# A nanobody against a bacterial ribosome-associated protein

The target was a bacterial ribosome-associated protein, or possibly one domain of it.

Target sequence: MTNRDDHAATTSDAPAHAESLPLRDDMIRLGQALKLAALVDDGAMAREVIEAGEVTVNGQVRTQRGAQLRDGDVVEFAGEAFVVAASRA

Starting nanobody (VHH): EVQLVESGGGLVQPGGSLTLSCAASGFTVSSATMAWYRQAPGKKRELVAFITSLGYTKYMDSVKGRFTISRDNAKNSVYLQMNSLRAEDTAVYYCAASFPGRPGASWGQGTLVTVSS

Folding the sequences together gives this model.
Amino acid sequence: MTNRDDHAATTSDAPAHAESLPLRDDMIRLGQALKLAALVDDGAMAREVIEAGEVTVNGQVRTQRGAQLRDGDVVEFAGEAFVVAASRA
Amino acid sequence: EVQLVESGGGLVQPGGSLTLSCAASGFTVSSATMAWYRQAPGKKRELVAFITSLGYTKYMDSVKGRFTISRDNAKNSVYLQMNSLRAEDTAVYYCAASFPGRPGASWGQGTLVTVSS
């Protein structure tokens, strides 16, 4: 993955691109992550956009709503990106 | 070749309305996530709204209820209806297309919207 704002763009422009998504556990499923990141309104929409191939994880299209994400995984959808971050309980 | 051409920008008074258009060529707008971004002077470019290939829409909080993104597949175009415009909406507005599995987006040249008395 290259930075969508060109390789020369500073990271200060991208809070919406690299926001951390804290986990309660050490794993979150892809559909849950999109909902938690507020990029979809509900699970049905998460399933639809994921199954249509509109979501990537670490630059690879993932079509399974239940795909497991762990600390450091980068999700991209609709030109936005977030990084899954392990959170403490 | 993917091309996006914005139009419809201009000078408008606070409280006014404006419709931006984005004509696309080289791909079908229904096959991509289409988005509007804006960049005000001295600020970073920010997402305004998007519409996915499935028709799901999302808006930044400050424009909800005032702006509407829409798509016309027959004209291969995307629109941004902007109502109740405010001075803080002044920016260059860009149309963008994102494709799954491809990093980055394709961008138009931008169209200037100025909201001023």

The site comprised a target helix bearing Met45, Glu48 and Val49, the flanking loops with Asp41, Asp42 and Glu54, and the segment from Phe77 to Glu80. Numbering is sequential along each chain and follows no antibody scheme. All structures and outcomes here were computed, and none was checked at the bench. Each candidate was built on the best design so far, the current lead.

## CDR2 at the helix and loop, and the CDR3 edge

The first candidate changed binder Tyr56, which lay against target Met45, to Arg. Its predicted binding surpassed that of the starting design, making it the current lead. Arg56 kept the Met45 contact and formed a salt bridge with target Glu48, while the pose shifted and binder Lys58 lost its hydrogen bond to the target's Ala38 backbone. Arginine probably suited this spot because its stem can cover methionine while its charged tip reaches a carboxylate.

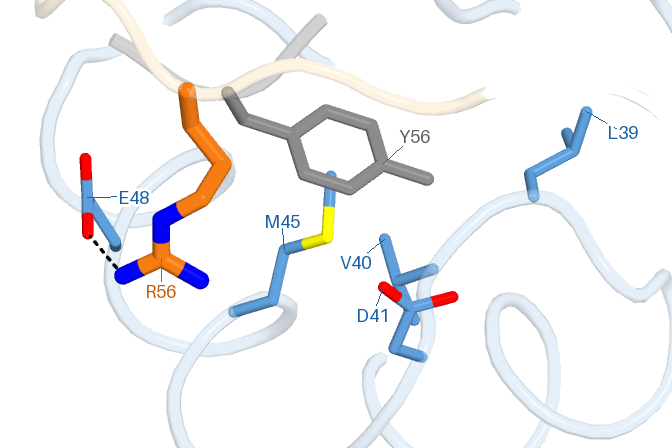
Tyr56 to Arg, with the old side chain in gray, the new in orange, and target residues including Met45 and Glu48 in blue. In every panel, a dashed line is a polar contact in that particular model; the discussion ignores those that don't recur across predictions.

Binder Lys58, which touched target Leu39 and Val40 and paired with Asp41, was changed to Arg. The replacement appeared detrimental to modelled binding. Arg58 kept those interactions, hydrogen-bonded to the target's Ala38 backbone and reached Met45, so the contacts did not explain the loss.

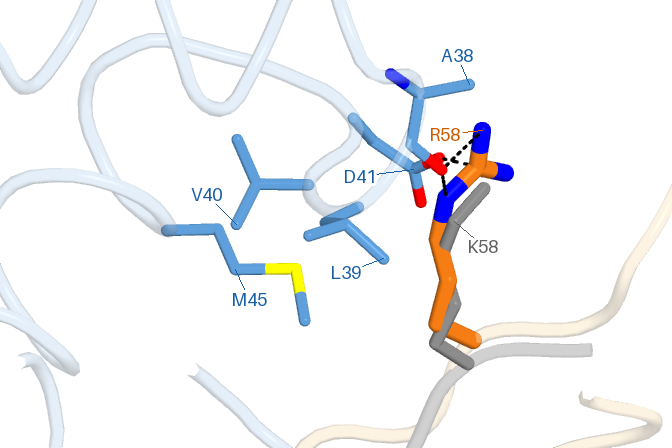
Lys58 to Arg, beside target Ala38 through Asp41 and Met45.

In CDR3, Ser98 to Val removed a hydroxyl that bonded to the backbone of target Gly79. Computed affinity turned out about the same, and the lead was kept. Val98 rested on target Ala78, and a salt bridge between binder Lys44 and target Glu19 disappeared. The new packing may have offset the polar losses.

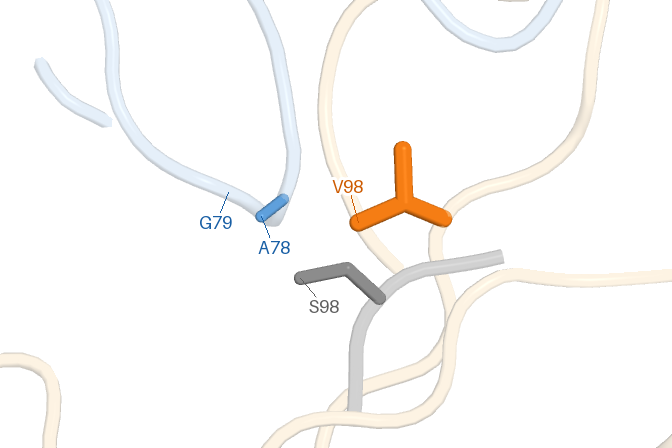
Ser98 to Val, with target Ala78 and Gly79.

The next candidate combined Leu54 to Arg with Arg56 to Phe. The leucine had touched target Glu48, and the arginine both Met45 and Glu48. Introducing the pair was predicted to lower binding. Arg54 took over the salt bridge, while Phe56 lay against Glu48 and left Met45. Moving the charge apparently failed to reproduce what Arg56 did, though neither replacement was tested alone.

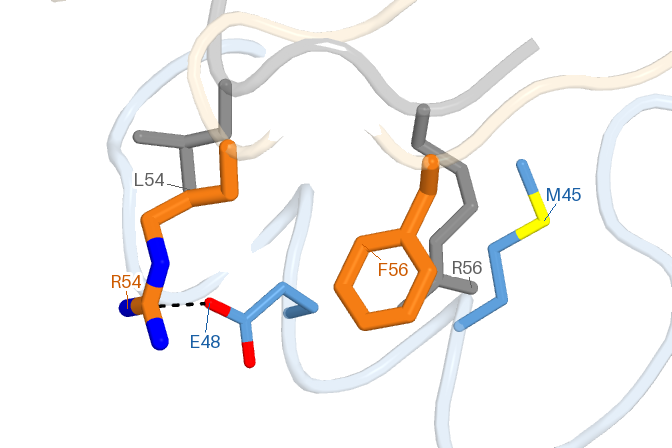
Leu54 to Arg and Arg56 to Phe, with target Met45 and Glu48.

Binder Arg102, which only grazed target Thr56, became Gln. According to the prediction, this made the nanobody no better or worse at holding the target, and it was not retained. Gln102 grazed the same residue, suggesting that charge mattered little here.

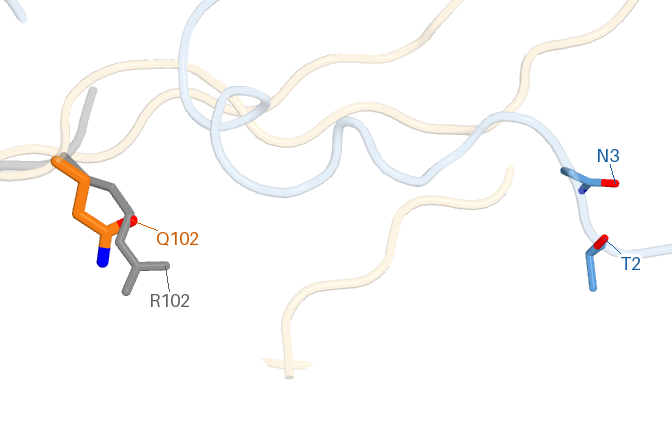
Arg102 to Gln, with target Thr2 and Asn3.

## The patch around target Phe77 and its rim

Binder Phe50, seated against target Met45, Phe77 and Ala78, was changed to Ile. The prediction classed this as affinity-enhancing, and the candidate became the current lead. Ile50 kept only Met45, but binder Thr33 reached target Phe77, and binder Thr52 met Met45 and hydrogen-bonded to Glu48. Framework Tyr37 and Leu47 let go of target Glu80. The smaller hydrophobic side chain may have allowed its neighbours to settle closer.

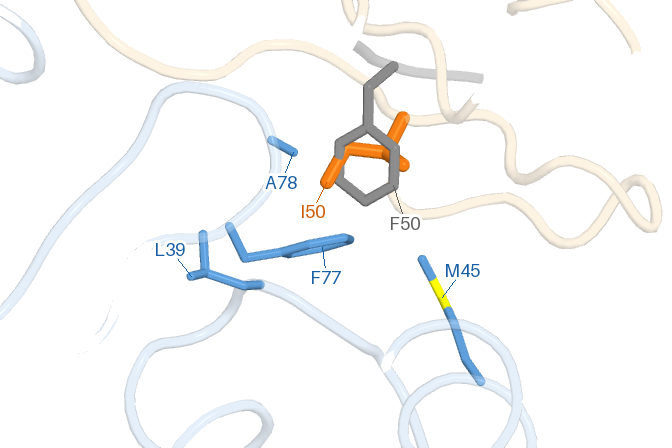
Phe50 to Ile, among target Leu39, Met45, Phe77 and Ala78.

Gly104 to Asn added a side chain where CDR3 brushed target Glu76. Predicted binding resembled that of the current lead, which stayed in place. Asn104 made the same marginal contact and apparently found no useful partner.

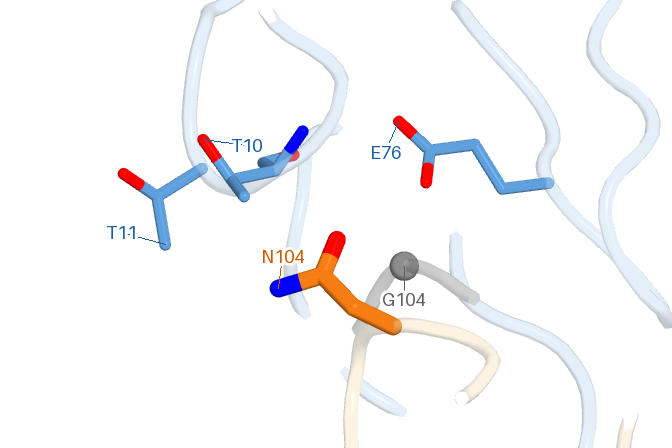
Gly104 to Asn, with target Thr10, Thr11 and Glu76.

Lys58 to Tyr came together with Gly104 to Lys. Lys58 had paired with target Asp41 and lain along Ala38, Leu39 and Met45, while Gly104 skimmed Glu76. The combination appeared severely detrimental to computed binding, and no reliable pose emerged. Losing the Asp41 salt bridge was a plausible cause, although a contribution from Lys104 could not be excluded.

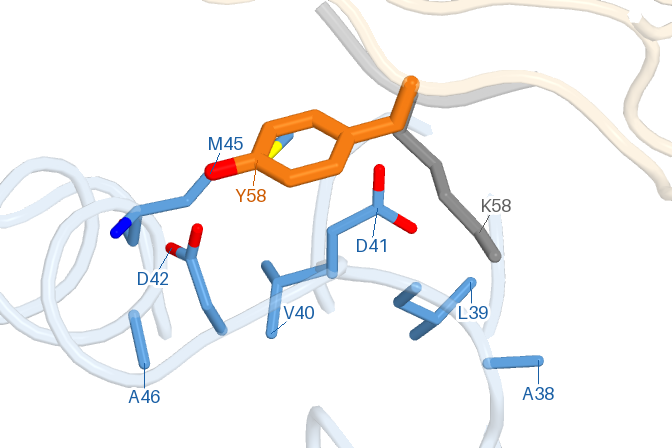
Lys58 to Tyr, laid onto the earlier design's pose, near target Leu39, Asp41 and Met45.

One candidate carried Ser53 to Met, Ser98 to Val and Gly101 to Asn. In the lead, Ser53 scarcely reached target Glu48, Ser98 touched target Ala78, and Gly101 shared a backbone hydrogen bond with target Gly53. Predicted affinity turned out higher, and all three were carried forward.

In a shifted pose, Met53 lay against target Glu54 and bonded to it through its own backbone, Val98 stayed on Ala78, and Asn101 had no stable partner. Binder Tyr37 and Leu47 regained target Glu80, while Thr33 and Thr52 gave up the contacts that had come with Ile50. Val98 alone had been neutral in an earlier lead, but no single replacement could be credited.

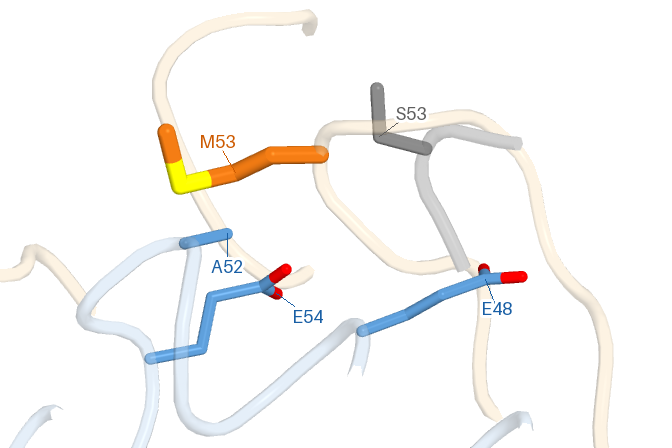
Ser53 to Met, with target Glu48, Ala52 and Glu54.

## CDR2 along the helix and the acidic loop

Binder Thr52, now resting on target Val49, was changed to Leu. Introducing it was predicted to lower binding sharply. Leu52 touched target Met45, Glu48 and Val49, but the pose moved. Despite some gains elsewhere, binder Thr33 lost target Ala78, and binder Tyr37 lost its contacts with Gly79 and the Glu80 backbone. The larger side chain probably levered the nanobody away from that segment.

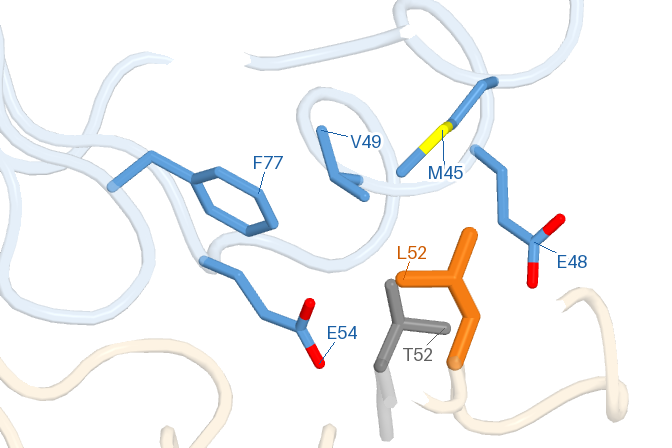
Thr52 to Leu, with target Met45, Glu48 and Val49.

Arg56 to Asp reversed the charge of a binder residue that by now bridged target Asp42 and Glu48 and covered Met45. According to the prediction, the nanobody became far worse at holding the target. Asp56 sat close to Glu48, and in the altered pose binder Thr33 and Tyr37 lost contacts along target Ala78 through Glu80. Repulsion likely compounded the loss of the salt bridges.

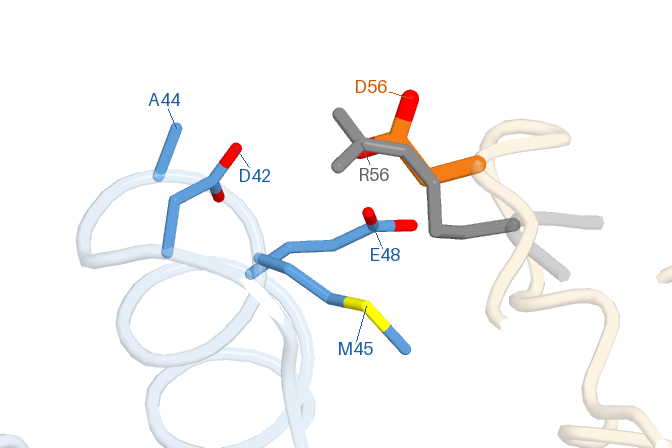
Arg56 to Asp, with target Asp42, Ala44, Met45 and Glu48.

Arg56 to Gly removed the side chain that engaged target Asp42, Met45 and Glu48. This replacement was classed as affinity-reducing in the prediction. Gly56 hardly reached Glu48, though binder Thr33 picked up target Phe77. The penalty was milder than with aspartate, consistent with losing an attraction without adding a repulsion.

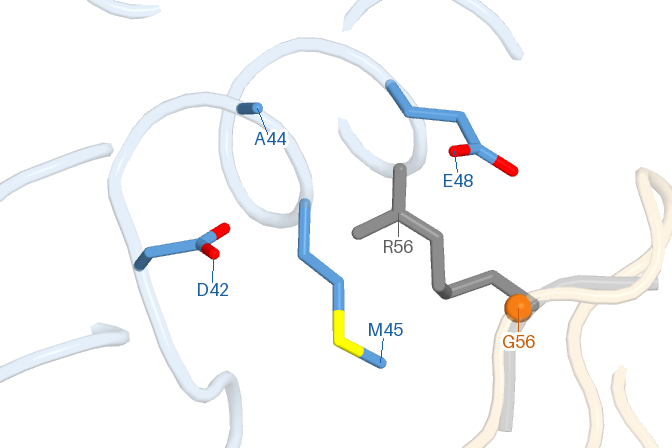
Arg56 to Gly, with target Asp42, Ala44, Met45 and Glu48.

Met53 to Arg, Leu54 to Arg and Lys58 to Arg were then made together. Met53 had held target Glu54, Leu54 had brushed it, and Lys58 had engaged target Leu39, Asp41 and Met45. Modelled binding trailed that of the current lead. Arg53 paired with Glu54, the backbones of Arg53 and Arg54 bonded to target Glu48, and Arg58 spread along the Asp41 loop. However, the pose shifted, costing binder Thr33 its contact with target Ala78 and Tyr37 its hydrogen bonds to Gly79 and Glu80. Arg58 had already been unfavourable alone and may have accounted for part of the decline.

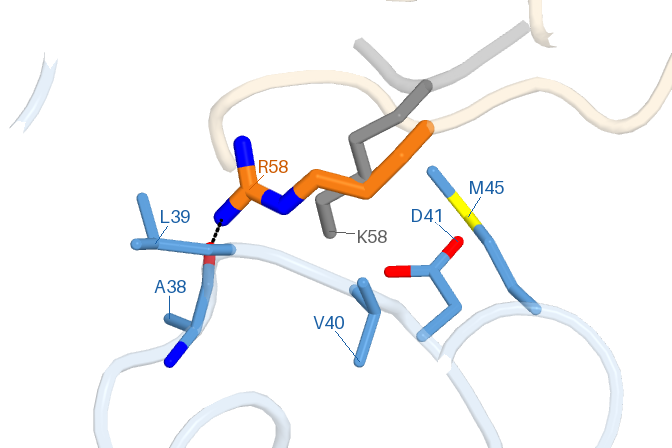
Lys58 to Arg, with target Ala38 through Asp41 and Met45.

Lys58 to Phe placed a ring where the binder had paired with target Asp41 and touched Leu39 and Met45. It appeared strongly detrimental to predicted binding, and the nanobody could not be placed with confidence. This single replacement echoed the tyrosine candidate, suggesting that the loop accommodated a slender cation much better than an aromatic ring.

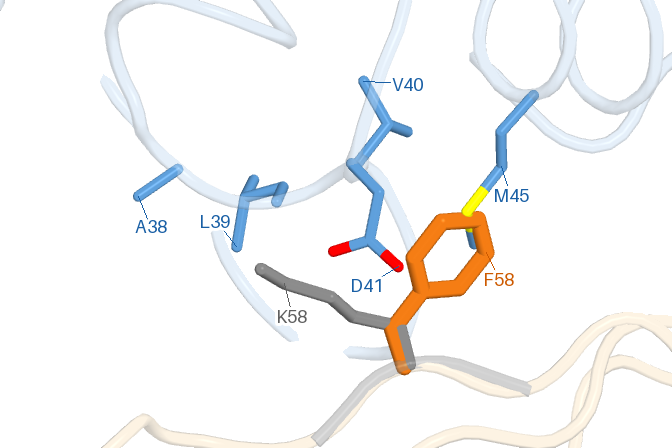
Lys58 to Phe, laid onto the earlier design's pose, near target Leu39, Asp41 and Met45.

Arg56 to Gly returned alongside Gly104 to Pro. The arginine had engaged target Asp42, Met45 and Glu48, and the glycine had grazed Glu76. Computed affinity turned out lower. Neither new residue made a lasting contact, and the pose shifted, bringing binder Ile50 and Thr52 onto target Met45 at the expense of contacts along Ala78 through Glu80. The missing arginine was probably explanation enough.

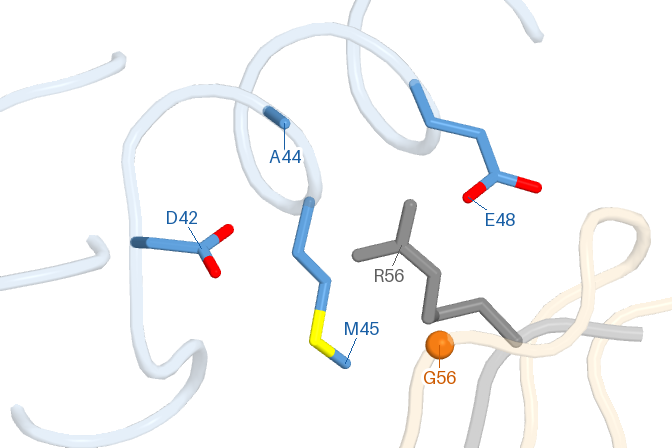
Arg56 to Gly, shown against target Asp42, Met45 and Glu48.

## CDR1 and the margins of CDR2 and CDR3

Binder Thr33, which hydrogen-bonded to target Glu54 and leaned on Ala78, became Asn. Introducing asparagine was expected to lower binding greatly, and no dependable pose was found. Threonine offers a hydroxyl and a methyl on one short branch, and the longer amide presumably could not serve both a polar and a nonpolar neighbour.

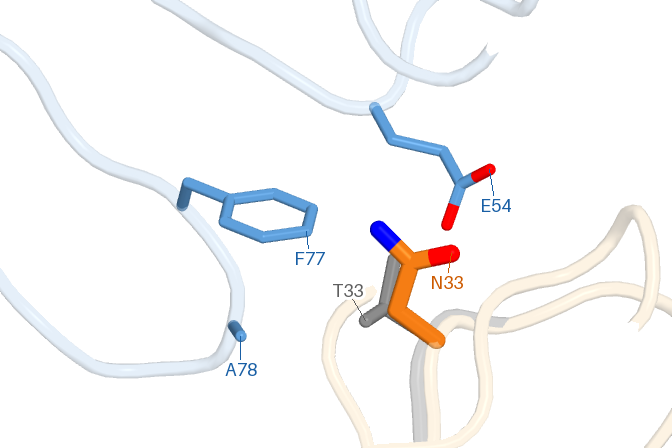
Thr33 to Asn, laid onto the earlier design's pose, with target Glu54, Phe77 and Ala78.

Arg56 to Val was paired with Ala105 to Tyr. Arg56 had spanned target Asp42, Met45 and Glu48, whereas Ala105 had no consistent partner. According to the prediction, the pair left the nanobody much worse at holding the target, with no trustworthy pose. Losing arginine likely contributed, but the drop exceeded that with glycine, so valine's branching or tyrosine's bulk may have added to it.

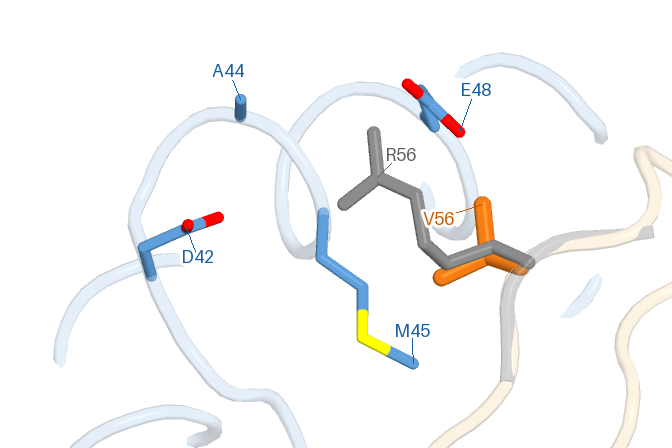
Arg56 to Val, laid onto the earlier design's pose, with target Asp42, Met45 and Glu48.

Binder Thr57, in glancing contact with target Asp41 and Met45, was changed to Ile. The prediction placed this among the affinity-reducing replacements. The pose shifted, yet Ile57 made the same faint contacts, which left the result unexplained.

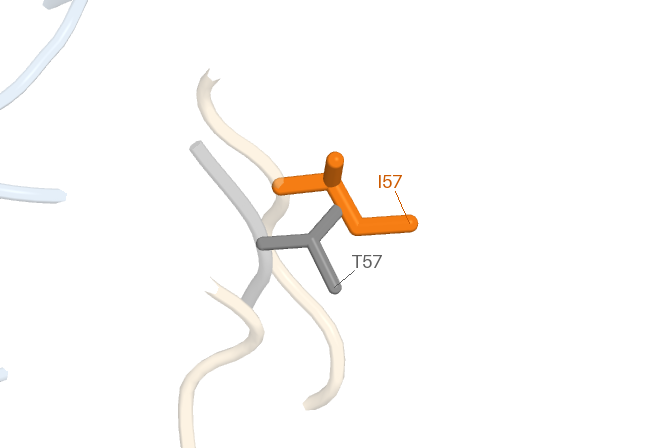
Thr57 to Ile, with no target residue near enough to be drawn.

Ala32 to Pro and Ala105 to Pro altered binder positions that had no steady hold on the target. Predicted binding surpassed that of the current lead, and both were kept. Pro32 still had no stable partner, Pro105 just brushed target Gly79, and binder Lys58 added packing against target Asp41. Proline restricts the backbone and may have steadied CDR1 or CDR3, but the contacts explained little and the replacements were never separated.

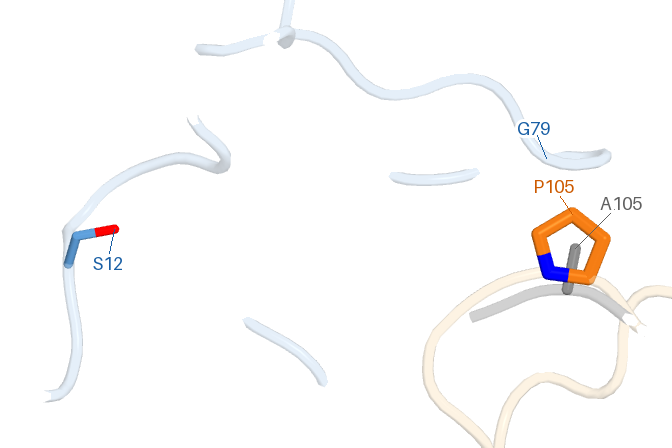
Ala105 to Pro, with target Ser12 and Gly79.

## The interface as a whole

That candidate was the best overall, with a confidently modelled interface and predicted binding far better than at the start. It carried Pro32, Ile50, Met53, Arg56, Val98, Asn101 and Pro105.

Final sequence: EVQLVESGGGLVQPGGSLTLSCAASGFTVSSPTMAWYRQAPGKKRELVAIITMLGRTKYMDSVKGRFTISRDNAKNSVYLQMNSLRAEDTAVYYCAAVFPNRPGPSWGQGTLVTVSS

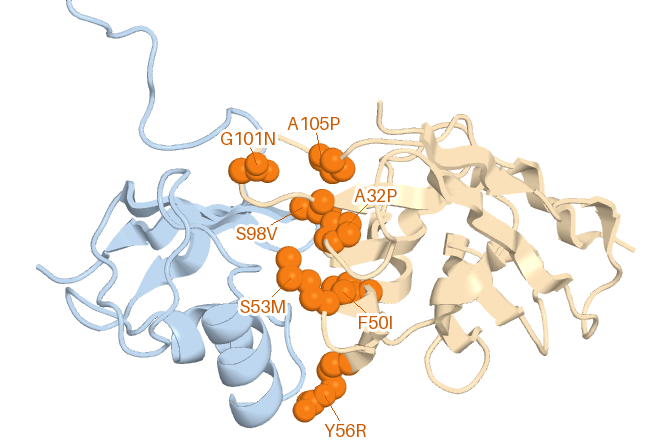
The whole final complex, with the target in pale blue, the binder in pale orange, and side chains that differ from the start as orange spheres.

The predictions favoured long, positive side chains at specific binder positions: Arg56 across target Met45 to Asp42 and Glu48, and Lys58 along the loop at Asp41. They also favoured small threonines, with Thr33 between target Glu54 and Ala78 and Thr52 against Val49. Isoleucine was preferred to phenylalanine at binder position 50, where it finally rested on target Phe77 and Ala78. Completing the interface were Met53 on target Glu54, Val98 on target Ala78, Pro100 on target Val61, and framework Tyr37 and Leu47 around target Glu80, although none of these was shown to help on its own.

The predictions argued against an acidic or uncharged residue at binder position 56, an aromatic ring or even arginine at 58, leucine at 52, asparagine at 33 and isoleucine at 57. Acidic as the site was, crowding CDR2 with arginines did not help. The favoured binder reached the target's carboxylates from positions 56 and 58 and kept its side chains compact at 33, 50 and 52.